# Nanobody variants against an MmcQ/YjbR family protein

The target was a DNA-binding protein of the MmcQ/YjbR family from Bacteroidota.

Target sequence: MNIEQIRAYCLSKKGTSESFPFDESTLVFKVLNKMFLLAPLSLWDKGEATITLKCDPDYTMELRATYQSIYAGPYVSNKHWNTICIYKGELKPEFIKDLIDHSYNMVVKGMTKKMQEQLKNISNF

Starting nanobody, numbered sequentially: QLQLVESGGGLVQAGGSMRLSCAASRNVLDYPSGWHRQAPGKQRELVAKIIDDYIDYADSVKGRFTISRDNTKNTVYLQMNSLKVEDTAVYYCAARDTRTGRIYWGQGTQVTVSS

All structures and effects on binding were computed predictions, not measurements.

## 1. I51T/Y54L

In the binder's CDR2, I51 rested against A8, L11 and S12 on a target helix, and Y54 also met S12. Replacing both greatly reduced predicted binding, so the starting sequence remained the working design. The mutant had no reliable placement on the target. Two smaller side chains may have covered the helix too poorly, though neither change could be blamed alone.

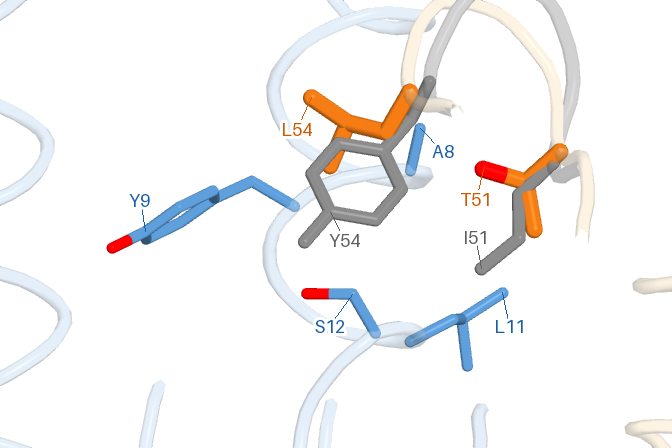
I51T/Y54L overlaid on the earlier pose near target A8, Y9, L11 and S12, with old side chains gray, new ones orange and target residues blue. Dashes in these pictures mark polar contacts in a single prediction; the discussion ignores those that don't recur across predictions.

## 2. G34Y

G34 in CDR1 only grazed F125, the target's last residue. With tyrosine there, predicted binding was sharply reduced. No convincing complex formed. Binder H36, L46, K49, A94, R96 and I103 had surrounded F125, and an added ring probably took space that the phenylalanine needed.

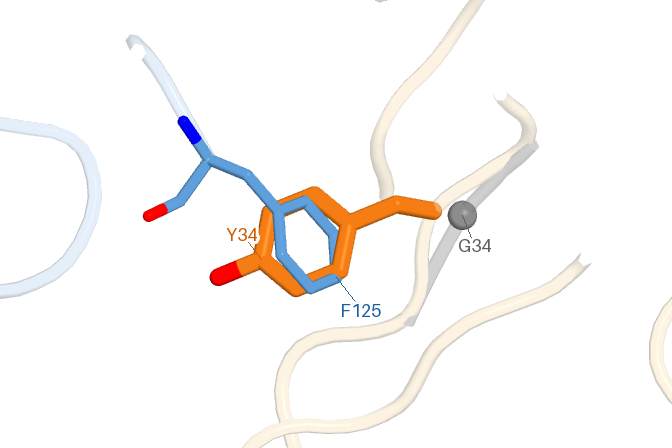
G34Y overlaid on the earlier pose beside target F125.

## 3. D52G/R102E

D52 in CDR2 formed a salt bridge with target R7, while R102 in CDR3 had no lasting contact. Predicted binding was greatly improved, and this mutant became the working design. Neither new residue held a contact, so the contacts did not explain the gain. Glycine may have relaxed the loop, or the charge reversal may have helped, but the changes were not tested separately.

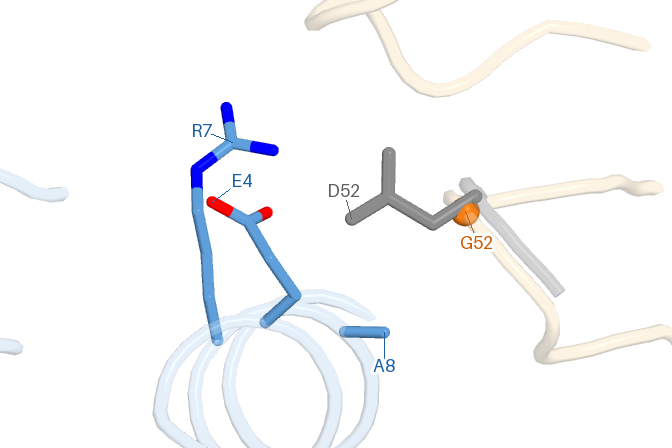
D52G with target E4, R7 and A8.

## 4. S33M/I51W

S33 in CDR1 lay at the edge of target F125, and binder I51 covered helix residues A8, L11 and S12. The pair strongly reduced predicted binding and was dropped. The mutant could not be placed with confidence. Tryptophan was plausibly too bulky for the spot against the helix, although this mutant did not separate the two changes.

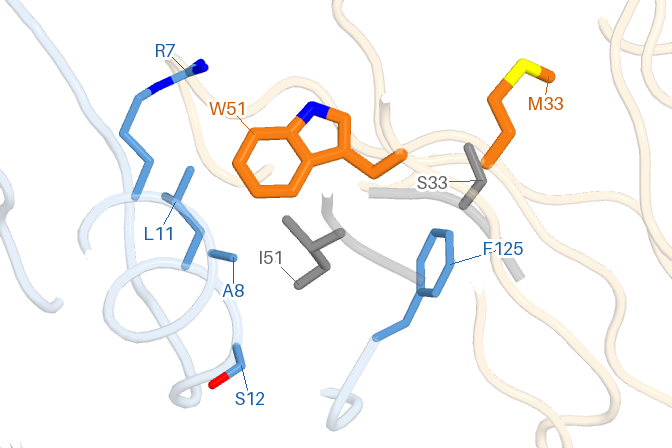
S33M/I51W with target R7, A8, L11, S12 and F125.

## 5. I51T

This change altered only I51, the binder's contact with target A8, L11 and S12. Predicted binding was reduced, and isoleucine stayed. Threonine reached the same residues, while binder D30 gained packing and a salt bridge with target R7, and binder Y54 reached target A8. Those additions did not compensate, which suggested that the helix favored isoleucine's larger nonpolar surface over a short side chain bearing a hydroxyl.

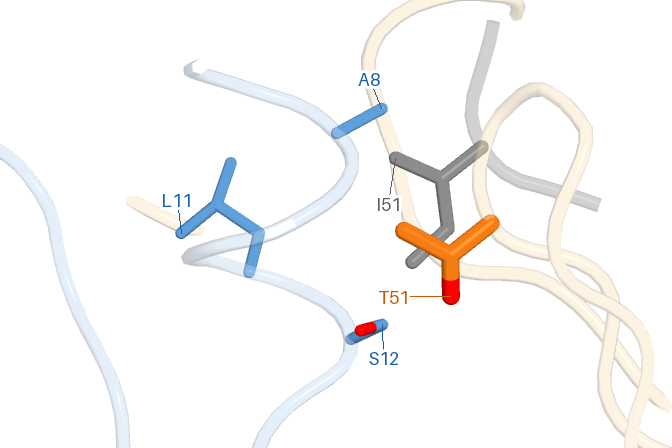
I51T with target A8, L11 and S12.

## 6. D30G/I51E

D30 in CDR1 hydrogen-bonded through its backbone to target R7, and binder I51 sat on the same helix. A large reduction in predicted binding followed. No dependable pose emerged. Burying glutamate's charge against target A8 and L11 was a likely cost, and glycine may also have loosened CDR1.

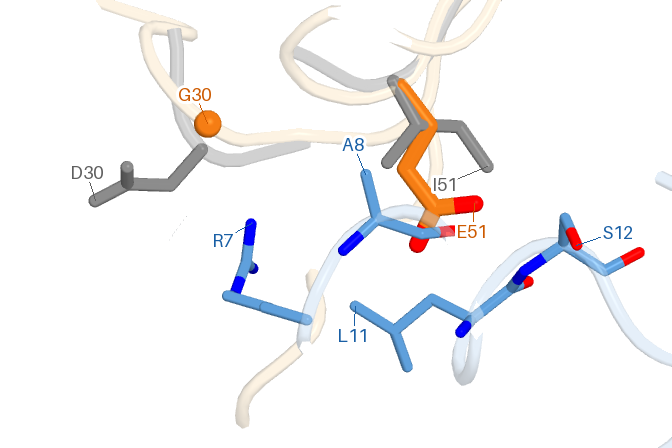
D30G/I51E overlaid on the earlier pose near target R7, A8, L11 and S12.

## 7. R99S

R99 in CDR3 made only glancing contact with the target strand at S17 and E18. Serine reduced predicted binding and was not kept. It brushed the same residues, leaving no clear explanation in the contacts. Arginine may have offered a longer-range attraction to the negative E18.

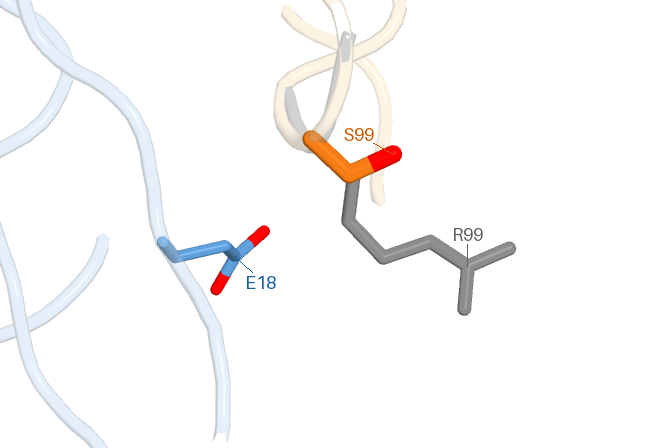
R99S beside target E18.

## 8. A95W

A95 in CDR3 was marginally in touch with target F125. Predicted binding was essentially unchanged, and the working design kept alanine. Tryptophan's contact was just as faint, so its bulk probably pointed away from the phenylalanine.

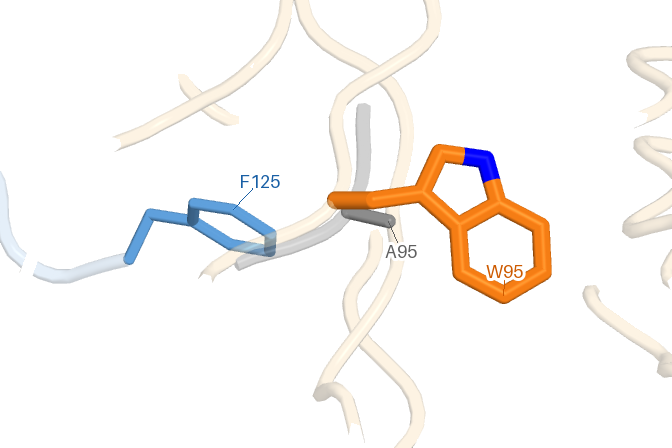
A95W beside target F125.

## 9. P32L/S33M

The CDR1 neighbors P32 and S33 both skirted target F125. Together the changes greatly reduced predicted binding, and the mutant was set aside. L32 pressed against F125, while M33 stayed peripheral. Binder D30 traded its backbone hydrogen bond to target R7 for a salt bridge, and binder K49 lost its bond to the target N124 backbone. New contacts, from binder Y54 to target A8 and binder R96 to the target K13 backbone, did not make up for this apparent shift in fit.

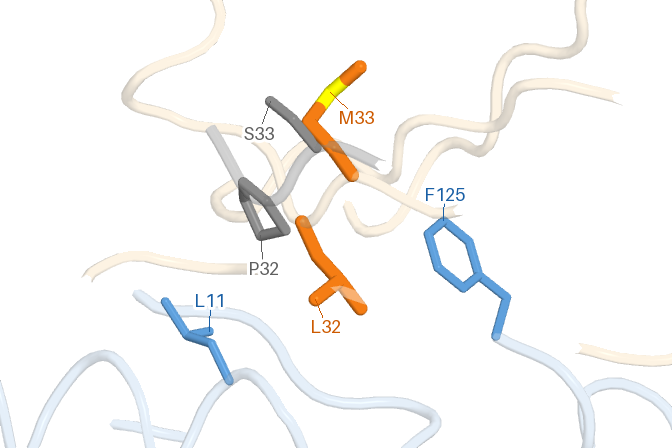
P32L/S33M with target L11 and F125.

## 10. K49Y

K49 in CDR2 hydrogen-bonded to the backbones of target S12 and N124 and lay along F125. Predicted binding was much reduced by tyrosine. The new residue kept the S12 bond and leaned on S12 and F125, but lost the bond to N124. Lysine's flexible chain and charged tip seemed better suited to linking the helix with the target's tail.

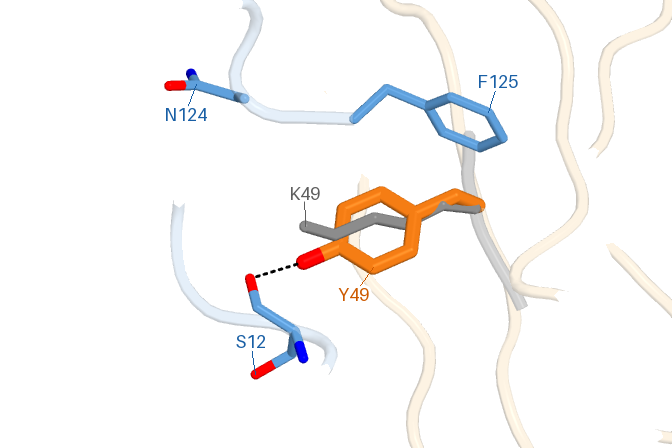
K49Y with target S12, N124 and F125.

## 11. K49Q/R96D

Binder K49 linked target S12 and N124, while R96 in CDR3 hydrogen-bonded to the backbones of target L11, T16 and F125. Both also flanked F125. This mutant showed severely reduced predicted binding. It found no reliable pose. Aspartate was probably too short, and wrongly charged, to replace arginine among backbone oxygens, but its effect could not be separated from that of K49Q.

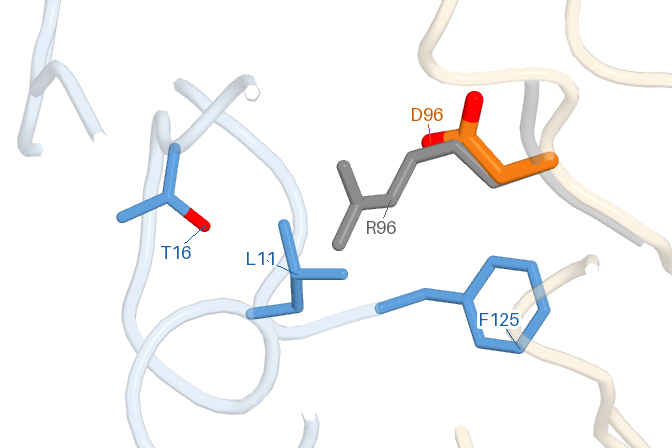
R96D overlaid on the earlier pose near target L11, T16 and F125.

## 12. S33M

Binder S33, on the fringe of target F125, was changed alone. Predicted binding improved, and S33M joined D52G/R102E in the working design. Methionine still scarcely met F125, so the contacts gave no explanation, though it may have supported the binder's own loops. The result pointed to P32L and I51W as the damaging changes in the earlier pairs with S33M.

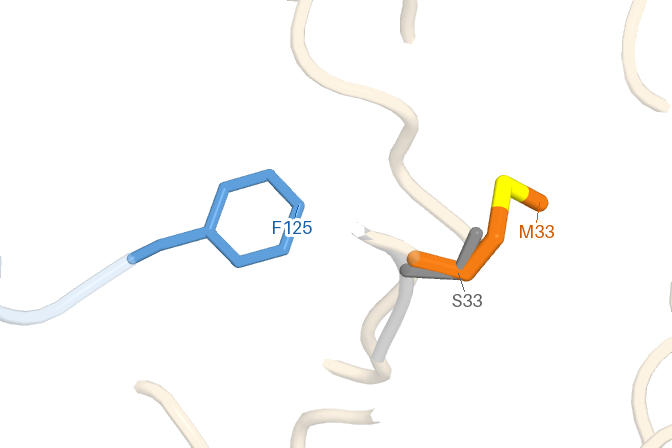
S33M beside target F125.

## 13. D30E

Binder D30 bonded through its backbone to target R7 and sat near the like-charged target E4. Glutamate left predicted binding about the same and was not adopted. The backbone bond persisted, and the close approach to E4 was no longer seen. A main-chain contact presumably depended little on the length of the acidic side chain.

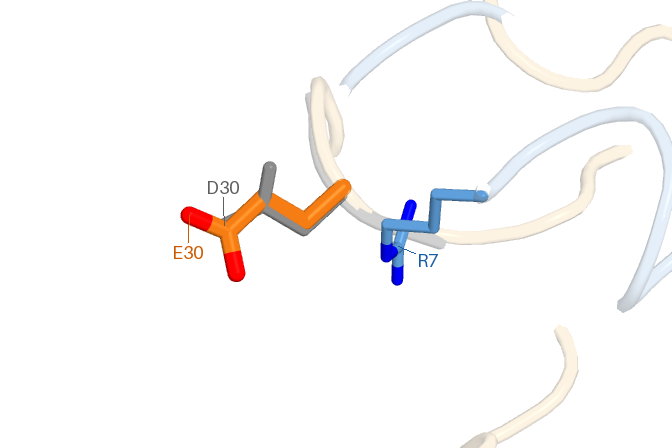
D30E beside target R7.

## 14. V28I/P32A

In CDR1, V28 had no consistent target contact and P32 just reached target F125. Predicted binding was reduced, so neither change was kept. The new residues added no contact of their own. Binder Y54 gained target A8, but binder D30 lost its backbone bond to target R7. Proline's rigidity may have held the loop in place, although V28I could also have contributed.

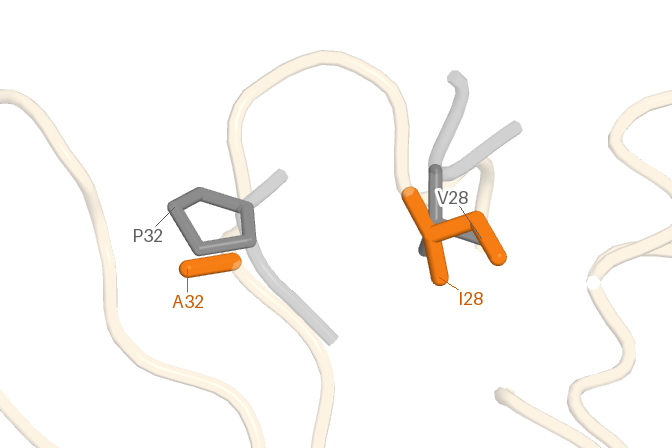
V28I/P32A, with no target residue near enough to draw.

## 15. P32L/I103V

Binder P32 lightly touched target F125, whereas I103 in CDR3 sat firmly against it. The reduction in predicted binding was large. L32 now pressed on F125, while V103 nearly lost it. Binder K49 lost its F125 packing and N124 bond, and binder D30 lost its R7 bond. Binder Y54 gained target A8, and binder R96 added bonds to target K13 and T16. As in mutant 9, leucine seemed to unsettle the target's tail, and the shorter valine may have added to the loss.

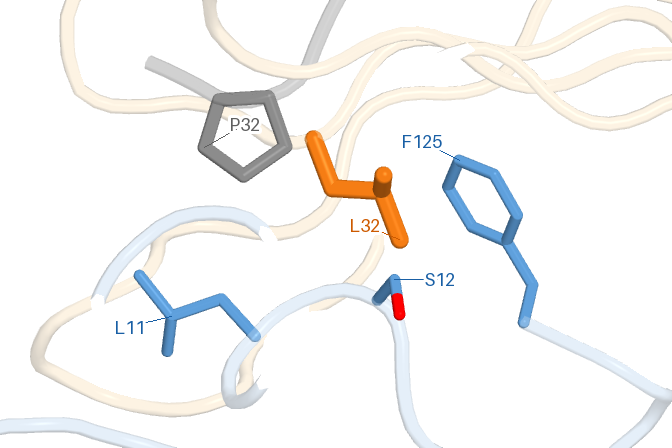
P32L with target L11, S12 and F125.

## 16. Y54R

Y54 in CDR2 rested on target S12. With arginine, predicted binding was effectively unchanged, and tyrosine stayed in the working design. R54 spread across target A8, Y9 and S12. The wider contact may have been offset by the cost of restraining a flexible, charged side chain.

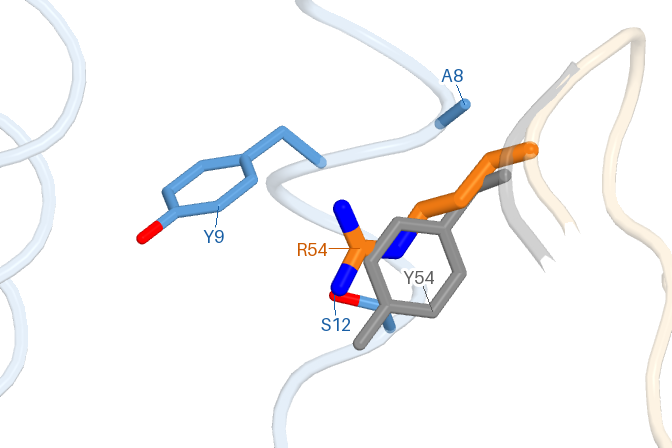
Y54R with target A8, Y9 and S12.

## 17. Y54R/T98I

Binder Y54 met target S12. T98 in CDR3 nestled against target L11 and E18, with a backbone-to-backbone hydrogen bond and a further hydrogen bond to E18. Predicted binding was greatly reduced, and the mutant was discarded. The binder moved to another site, where I98 bonded through its backbone to target Y59 and contacted Y59, E62, L63 and T66, while R54 grazed target A65. Since Y54R alone was neutral, T98I was the likely cause, perhaps through loss of the hydroxyl that could bond to E18.

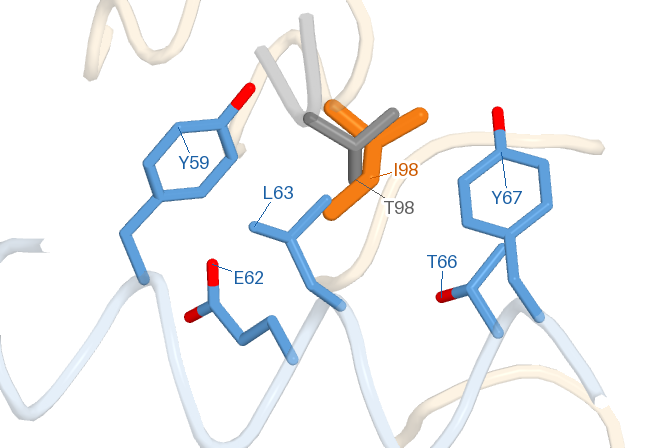
T98I with the old binder overlaid on the new pose, near target Y59, E62, L63, T66 and Y67.

## The final design and what the target favored

The best design carried S33M/D52G/R102E. Its predicted binding was greatly improved over the start, and its interface was modelled with confidence.

Final sequence: QLQLVESGGGLVQAGGSMRLSCAASRNVLDYPMGWHRQAPGKQRELVAKIIGDYIDYADSVKGRFTISRDNTKNTVYLQMNSLKVEDTAVYYCAARDTRTGEIYWGQGTQVTVSS

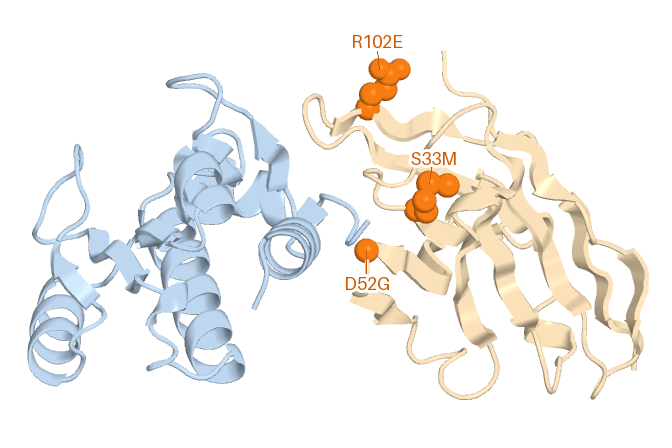
The final complex, with the target pale blue, the binder pale orange and the side chains that differ from the start as orange spheres.

The predictions favored a binder that enclosed target F125 while holding the nearby helix and strand. Binder H36, L46, K49, A94, R96 and I103 formed the enclosure, with glycine at 34 apparently leaving room. Long, positive hydrogen-bond donors at 49 and 96 suited the exposed target backbone. The helix favored a medium-sized hydrophobic residue at binder position 51, and the strand around target E18 favored threonine at 98 and arginine at 99.

Outside the main contacts, the predictions favored proline at 32, methionine at 33 and the G52/E102 pair, and they tolerated D30E, Y54R and A95W. They disfavored tyrosine at 34 or 49, leucine at 32, polar or oversized residues at 51, and mutants that gave up the hydrogen bonds of K49, R96 or T98.